# Minibinder designs for an HTH arsR-type domain-containing protein

The target is an HTH arsR-type domain-containing protein from unclassified Chloroflexota.

Target sequence: MKKELTVIQNNCCTSSPEISLERSQAEAGAALLASIADPTRLSIVNMLAGSSEAVCVCDITESFTLGQPTISHHLRILREAGLIVGDKRGKWVYYSIVPAKLREIQNLLEKAFAQTALA

Starting binder: SSRGEDPAEFAERMRRFLRVIRAYERRLRARGMSPEAARDRAAIEQMRYLPAVVVDGMDPDEVARRLRSQ

Structure prediction before any mutation:
């Protein structure tokens, strides 16, 4: 099956549904969304987005009552997705959000719900 | 969301939330912020409030009120 996303329409199929995302855009968007499709990673992103300053890895770890190796794993996934950037200050790494990547998520959400609104 | 809510109601709450964020961006620009800076700030606030709206069902009008007070 070539299409898994369906535009919701009335009981009548009065037009041929189209996929509004090009395949490469869907693949990139899915990868970006997958990077935050985890309760811990979403919470880390939420924390960093709400902070005016970069947050030390130690403070991030304490906020979740998880081991640092587990937090480091999640941070690596977020960093590789481009959502956060690390800055080593002495022996500690400080993380901050990357606004451009948040804008990419914003664009994805706007496209997804704008299509739903046409129904 | 998947919390037993009607999908149409969830989609409407999300549309309202996104409209609140876009209105906030326009207000920042009206106050003299550059288009890029306003877009960045709005994207940040969107991620800040997204869990509350999606998971906790926060009314987007409450988000609008909080954004006006800062």
């Amino acid at each position: 099956m070539k299409k898994e996303l369906t535009v919701i329409q009335n009981n009548c199929c009065t037009s041929s549904p189209e996929i509004s995302l090009e395949r490469s855009q869907a693949e990139a968007g899915a990868a970006l969304l997958a990077s935050i499709a985890d309760p811990t990673r979403l919470s880390i992103v939420n924390m960093l987005a709400g902070s005016s300053e970069a947050v030390c890895v130690c403070d991030i770890t304490e906020s979740f009552t998880l081991g640092q190796p587990t937090i480091s794993h999640h941070l690596r996934i977020l960093r590789e997705a481009g959502l956060i950037v690390g800055d080593k200050r002495g022996k500690w790494v400080y993380y901050s959000i990357v606004p451009a990547k948040l804008r990419e998520i914003q664009n994805l959400l706007e496209k997804a719900f704008a299509q739903t609104a046409l129904a | 969301s998947s919390r037993g809510e009607d999908p149409a109601e969830f989609a409407e709450r999300m549309r309202r939330f996104l409209r609140v964020i876009r209105a906030y961006e326009r207000r920042l620009r009206a106050r003299g912020m550059s288009p890029e800076a306003a877009r960045d700030r709005a994207a940040i606030e969107q991620m800040r409030y997204l869990p509350a709206v999606v998971v906790d069902g926060m009314d987007p009008d409450e988000v609008a009120r909080r954004l006006r007070s800062q």

All structures and binding effects here are model predictions, and experiments might show something different.

## The binder's first helix and the target's Glu110 and Phe113

The first mutant combines Ile21→Tyr and Arg22→His in the binder's first helix. In the starting design, which serves as the template, Ile21 only grazes the target's Gln106, while Arg22 forms a salt bridge with the target's Glu110. The pair comes out behind in the prediction, and the mutant cannot be placed reliably on the target. Histidine is shorter than arginine and mostly uncharged, so loss of the salt bridge is a plausible cause, though the bulky tyrosine could also be responsible.

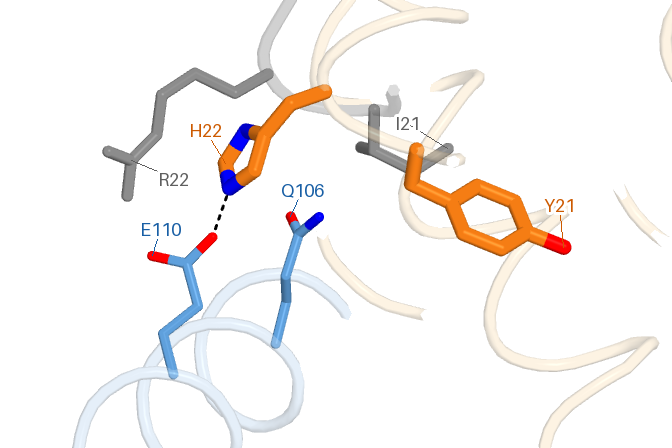
Arg22→His and Ile21→Tyr beside the target's Gln106 and Glu110, with old side chains in gray, new ones in orange and target residues in blue. These views use one predicted model apiece and draw its polar contacts as dashes; the text goes by what most predictions agree on, which may be fewer bonds.

Arg22→Met comes next, together with Arg48→Gln in the second helix. Arg22 is the partner of Glu110, and Arg48 has a backbone hydrogen bond with the target's Asn46. This mutant also falls behind the template in the prediction, with no dependable bound arrangement. Methionine has much of arginine's length but none of its charge. Both mutants that remove Arg22 lose ground, which suggests that the salt bridge matters, but each carries a second swap that clouds the inference.

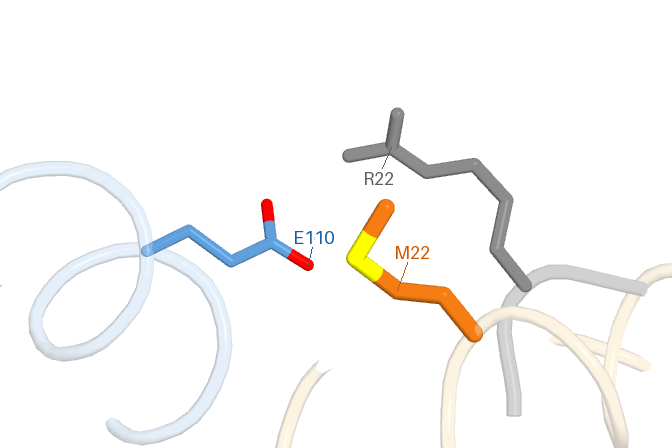
Arg22→Met near the target's Glu110.

Arg15→Phe alters a single binder residue, one that lies against the target's Phe113. The prediction puts it behind, and how it would sit on the target is uncertain. Two aromatic rings might seem a natural match, but a rigid ring may be unable to follow the path that arginine's flexible chain takes along Phe113.

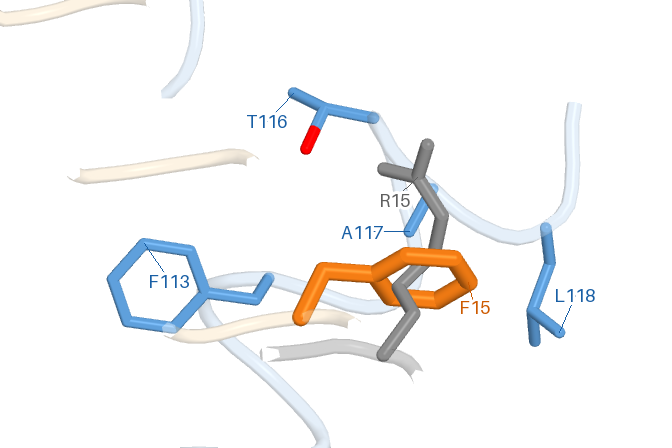
Arg15→Phe with the target's Phe113, Thr116, Ala117 and Leu118.

## The binder's second helix and the target's Leu42, Ser43 and Asn46

Asp6→Ser and Pro51→His are made together. Asp6 lies in a binder loop and has no lasting contact with the target, and Pro51, in the second helix, just brushes the target's Asn46. The mutant comes out ahead in the prediction and becomes the template, with both swaps carried forward.

Ser6 still makes no regular contact, but His51 rests against the target's Leu42, Ser43 and Asn46 and hydrogen-bonds to Ser43. The binder's Val54 and Val55 now reach Leu42 too. Further back along the helix, the binder's Gln46 gains contact with the target's Leu109 and loses its hydrogen bond to Gln106. Histidine offers a flat surface and polar nitrogens to a patch that is partly greasy and partly polar, and removing proline may also let the helix settle differently. His51 is the likelier contributor, although this mutant cannot separate the two swaps.

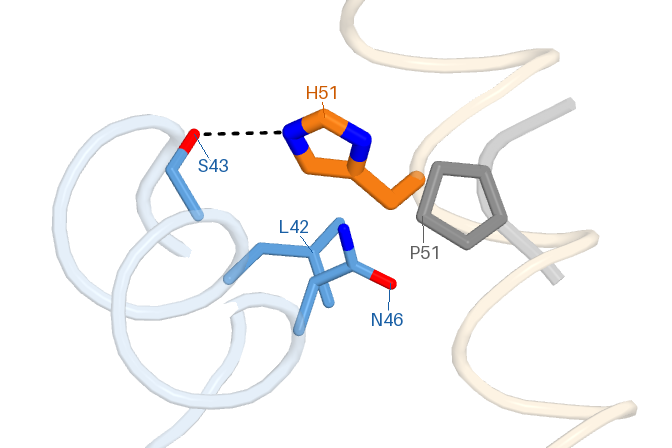
Pro51→His with the target's Leu42, Ser43 and Asn46.

His51→Ala reduces that side chain to a methyl group, in place of the ring that touches Leu42, Ser43 and Asn46 and bonds to Ser43. In the prediction, alanine comes out behind, and the binder's placement becomes unreliable. Alanine suits a helix well, so simply being rid of proline does not appear to be enough. The histidine side chain itself seems to contribute.

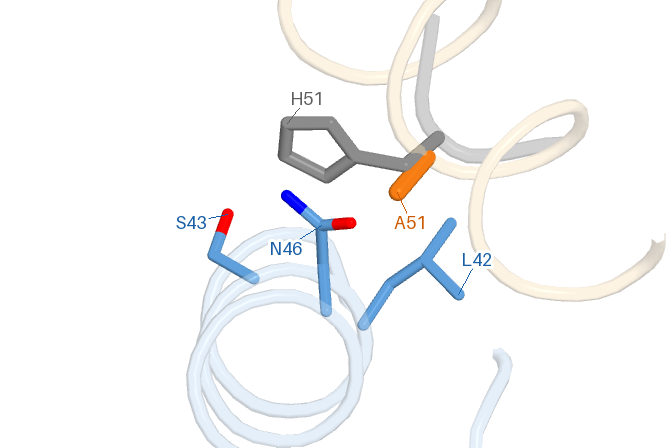
His51→Ala with the target's Leu42, Ser43 and Asn46.

One turn further on, Val55→Ile adds a carbon to a binder residue that touches the target's Leu42. This mutant ends up behind the template in the prediction. Ile55 reaches both Pro39 and Leu42 of the target, but the binder's His51 loses contact with Leu42, and its Met47 loses contact with the target's Ile105. The larger side chain may nudge the helix out of position, gaining a contact at the edge at the expense of more central ones.

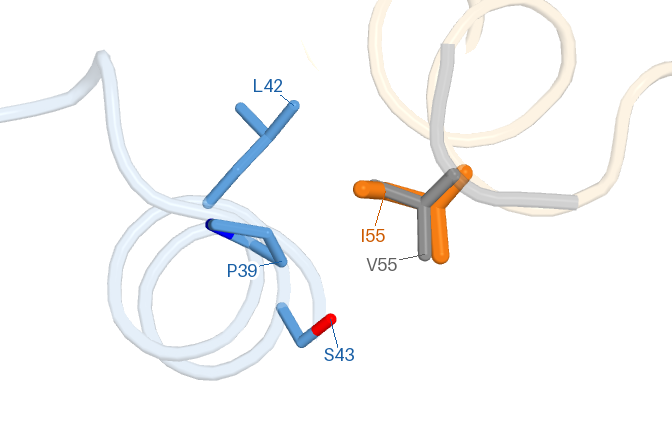
Val55→Ile with the target's Pro39, Leu42 and Ser43.

His51→Leu puts a purely hydrophobic side chain where the binder's histidine meets Leu42, Ser43 and Asn46. It comes out far behind in the prediction, without a trustworthy model of the complex. Leucine could suit the target's Leu42, but it cannot hydrogen-bond to Ser43, and its branched shape may crowd the polar side chains. Taken with the proline and alanine versions, this suggests that the site favors histidine's flat, polar ring.

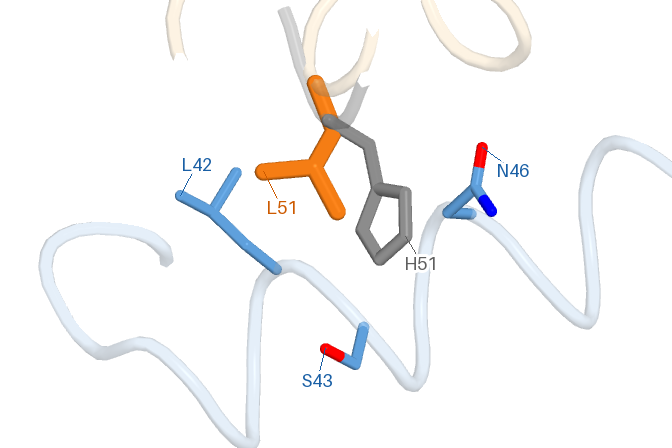
His51→Leu with the target's Leu42, Ser43 and Asn46.

## The surface from the target's Gln106 to Phe113

Gln46→Leu changes a residue in the binder's second helix that lies against the target's Gln106 and Leu109. The prediction places this mutant far ahead, and it becomes the template, adding Leu46 to Ser6 and His51. Leucine touches the same two target residues, so the likely difference is in the chemistry of the contact. Gln46 no longer had its hydrogen bond to Gln106, which left a polar amide against a hydrophobic neighbor with little compensation. Leucine is similar in size and can cover Leu109 without the cost of stripping water from an amide.

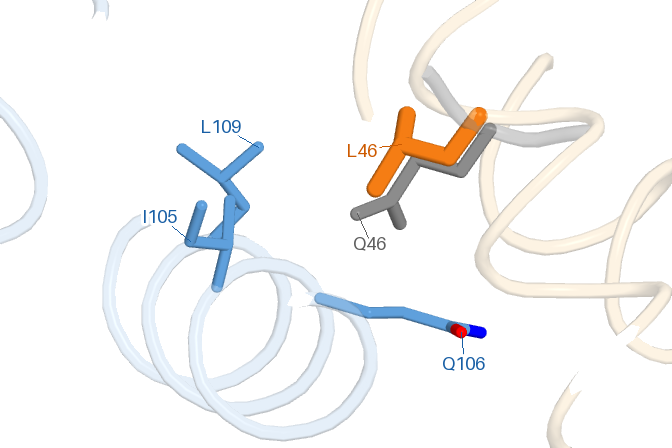
Gln46→Leu with the target's Ile105, Gln106 and Leu109.

Leu46→Tyr brings an aromatic ring to the same binder position, where leucine meets Gln106 and Leu109. Tyrosine comes out far behind in the prediction, and no convincing bound position emerges. The space probably cannot take a long, rigid ring, and the hydroxyl group may reintroduce the problem of burying a polar atom.

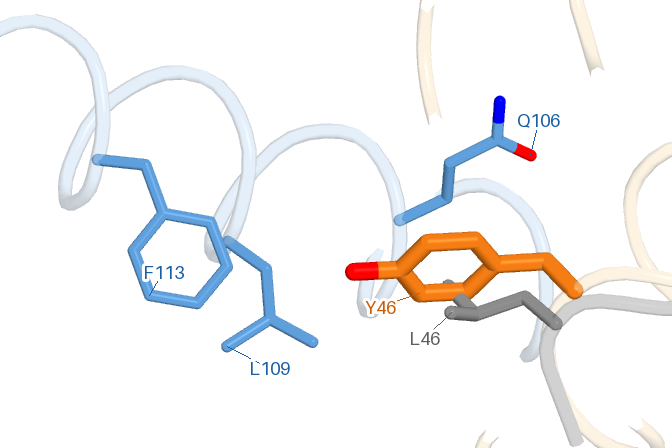
Leu46→Tyr with the target's Gln106, Leu109 and Phe113.

In the binder's first helix, Phe10→Leu shortens one of the side chains touching the target's Phe113. The mutant comes out about level in the prediction, and the template keeps Phe10. Leu10 has no consistent contact with the target, so the original contact seems dispensable, perhaps because the binder's Ala11, Met14 and Arg15 also cover Phe113.

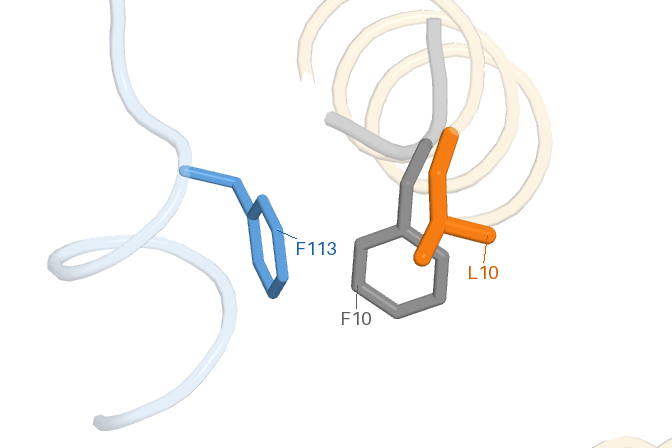
Phe10→Leu near the target's Phe113.

The next mutant pairs Arg15→Lys with Leu46→Gln. In the current template, the binder's Arg15 both lies against Phe113 and hydrogen-bonds to its backbone, while Leu46 touches Gln106 and Leu109. Together the swaps land far behind in the prediction. Lys15 stays against Phe113 without the hydrogen bond, and Gln46 retains both target neighbors. Restoring glutamine undoes a large predicted gain and could account for the whole drop, so the effect of lysine remains unknown.

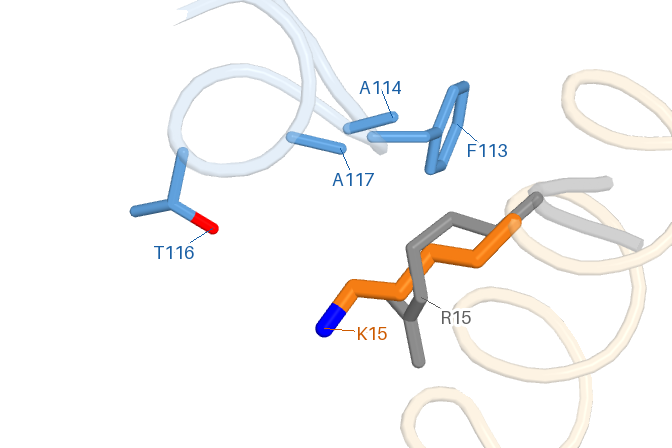
Arg15→Lys with the target's Phe113, Ala114, Thr116 and Ala117.

Leu18→Phe enlarges a binder residue that rests on the target's Leu109 and Glu110. The prediction shows essentially no change, so Leu18 stays. Phe18 keeps both contacts and extends to Gln106. There appears to be room for a ring here, but the added contact is with a polar residue and may offer little hydrophobic reward.

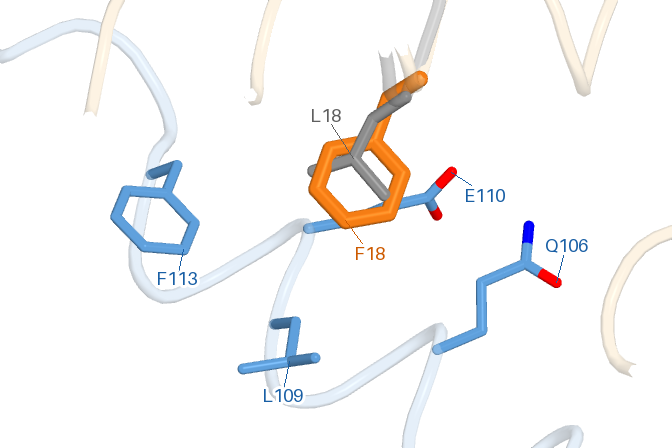
Leu18→Phe with the target's Gln106, Leu109, Glu110 and Phe113.

Leu46→Ala trims the binder side chain that spans Gln106 and Leu109. This swap leaves the design far behind in the prediction, with its position on the target unresolved. Being nonpolar is apparently not sufficient at this site. Alanine probably leaves a gap over Leu109 that leucine fills.

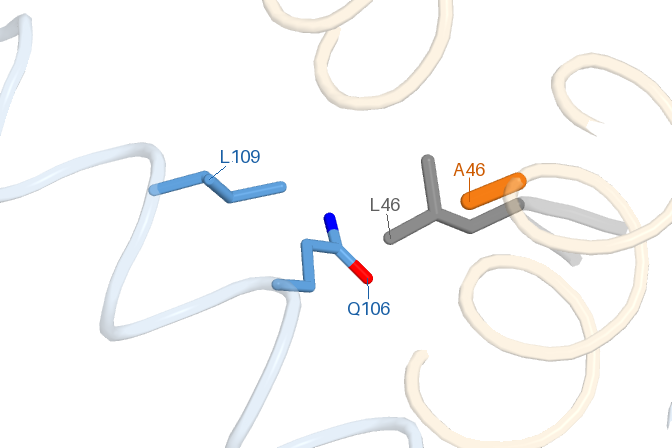
Leu46→Ala with the target's Gln106 and Leu109.

Met14→Arg introduces a charge at another of the binder's contacts with Phe113. Arginine comes out behind in the prediction. It still touches Phe113, so the contacts alone do not explain the result. One possibility is that a charged group is costly to bury in this hydrophobic spot, where methionine pays no such penalty.

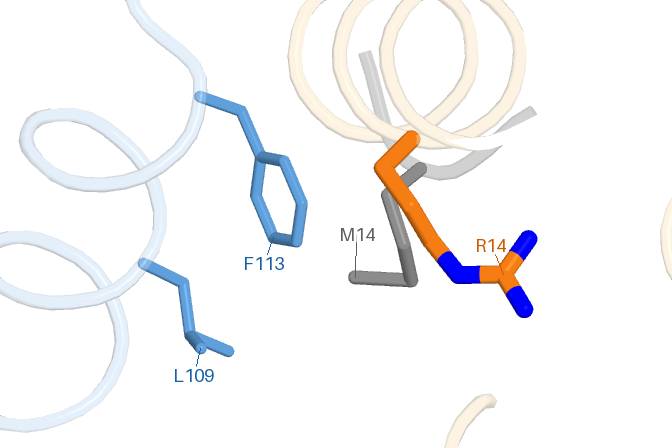
Met14→Arg with the target's Leu109 and Phe113.

## Contacts with the target's Leu102, Arg103 and Leu42

Ala43→Leu enlarges a residue in the binder's second helix that sits against the target's Leu102 and Arg103. The mutant falls far behind in the prediction and cannot be docked with any certainty. An alanine that already touches two target residues implies a close approach between the helices, and leucine probably props them apart.

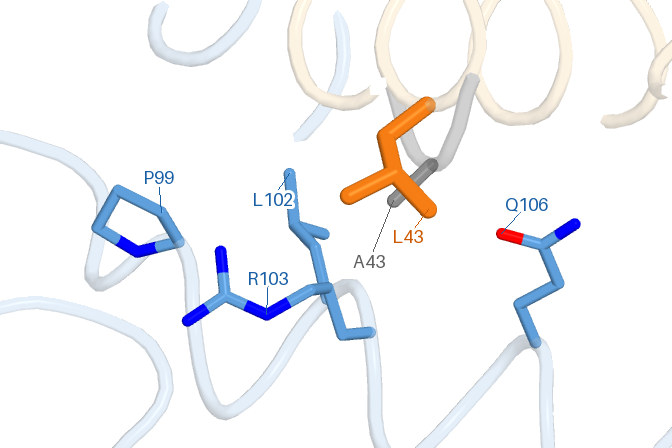
Ala43→Leu with the target's Pro99, Leu102, Arg103 and Gln106.

Arg19→Tyr and Val54→Ile change one residue in each of the binder's two contacting helices. Arg19 has no persistent target contact, and Val54 touches the target's Leu42. The pair comes out neither ahead nor behind in the prediction, and neither swap is kept. Tyr19 likewise makes no sustained contact, while Ile54 meets Leu42 as valine does. Both positions seem tolerant, though opposing effects could cancel.

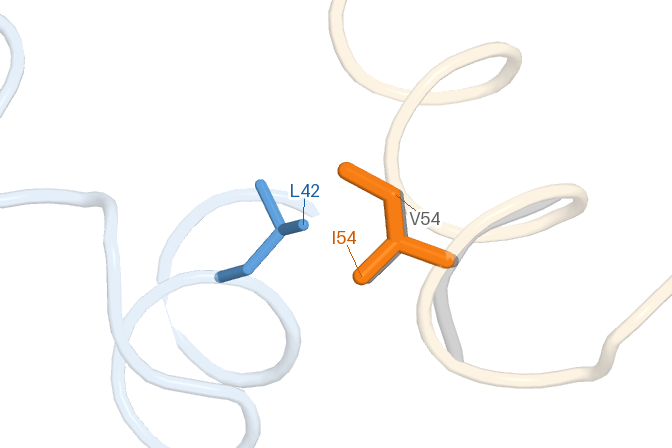
Val54→Ile beside the target's Leu42.

## The target's Phe113 backbone and Leu109

Arg15→Gln is combined with Leu46→Phe. The binder's Arg15 supplies side-chain contact and a hydrogen bond to the backbone of Phe113, and Leu46 covers Gln106 and Leu109. In the prediction, this mutant comes out far behind the template. Gln15 leaves Phe113 and touches the target's Ala117 instead, while Phe46 keeps leucine's two neighbors. Either swap could be responsible: glutamine gives up both interactions with Phe113, and phenylalanine may be too bulky, as tyrosine appears to be.

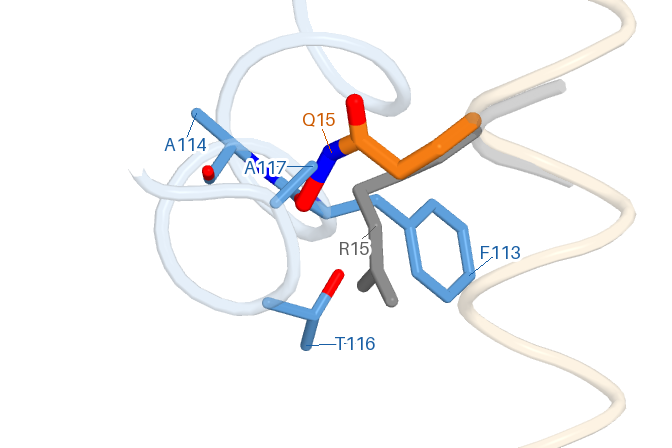
Arg15→Gln with the target's Phe113, Ala114, Thr116 and Ala117.

## The resulting interface

The best design carries Asp6→Ser, Gln46→Leu and Pro51→His. It comes out far ahead of the starting binder in the prediction, and its interface is modelled with confidence.

Final binder: SSRGESPAEFAERMRRFLRVIRAYERRLRARGMSPEAARDRAAIELMRYLHAVVVDGMDPDEVARRLRSQ

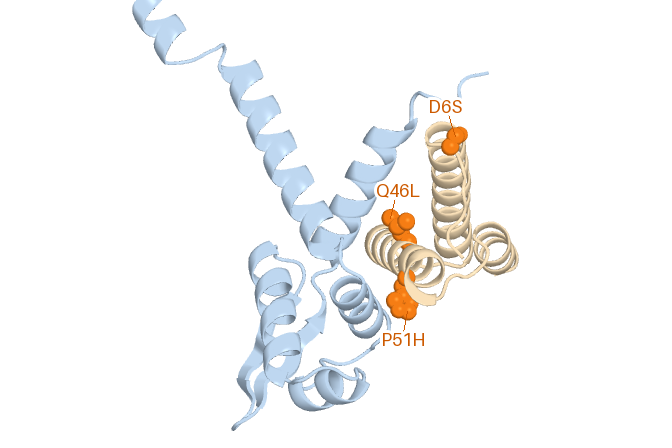
The whole final complex, with the target in pale blue, the binder in pale orange and the side chains that differ from the start as orange spheres.

The predictions favor a close fit along the binder's second helix. Position 46 is best served by a medium-sized aliphatic side chain over the target's Gln106 and Leu109. Leucine is far ahead of glutamine, alanine and tyrosine, and phenylalanine is doubtful. Position 51 favors histidine, which covers the target's Leu42 and Asn46 while hydrogen-bonding to Ser43, over either alanine or leucine. Position 43 favors the small alanine against the target's Leu102 and Arg103, and position 55 prefers valine to isoleucine. The binder's Met47, against the target's Val45, Leu102 and Ile105, and its Asp40, paired with the target's Arg103, also feature in the modelled interface but remain untested.

On the first helix, the predictions favor methionine over arginine at 14 and arginine over phenylalanine at 15, both facing the target's Phe113. They also support keeping Arg22 opposite the target's Glu110, though that evidence comes only from double mutants. Binder positions 10 and 18 accept either leucine or phenylalanine, and 19 and 54 appear tolerant when changed together. The changes to avoid, as modelled, are added bulk where the helices already meet closely, polar or charged groups at binder positions 14 and 46, and loss of the polar partners for the target's Ser43 and, probably, Glu110.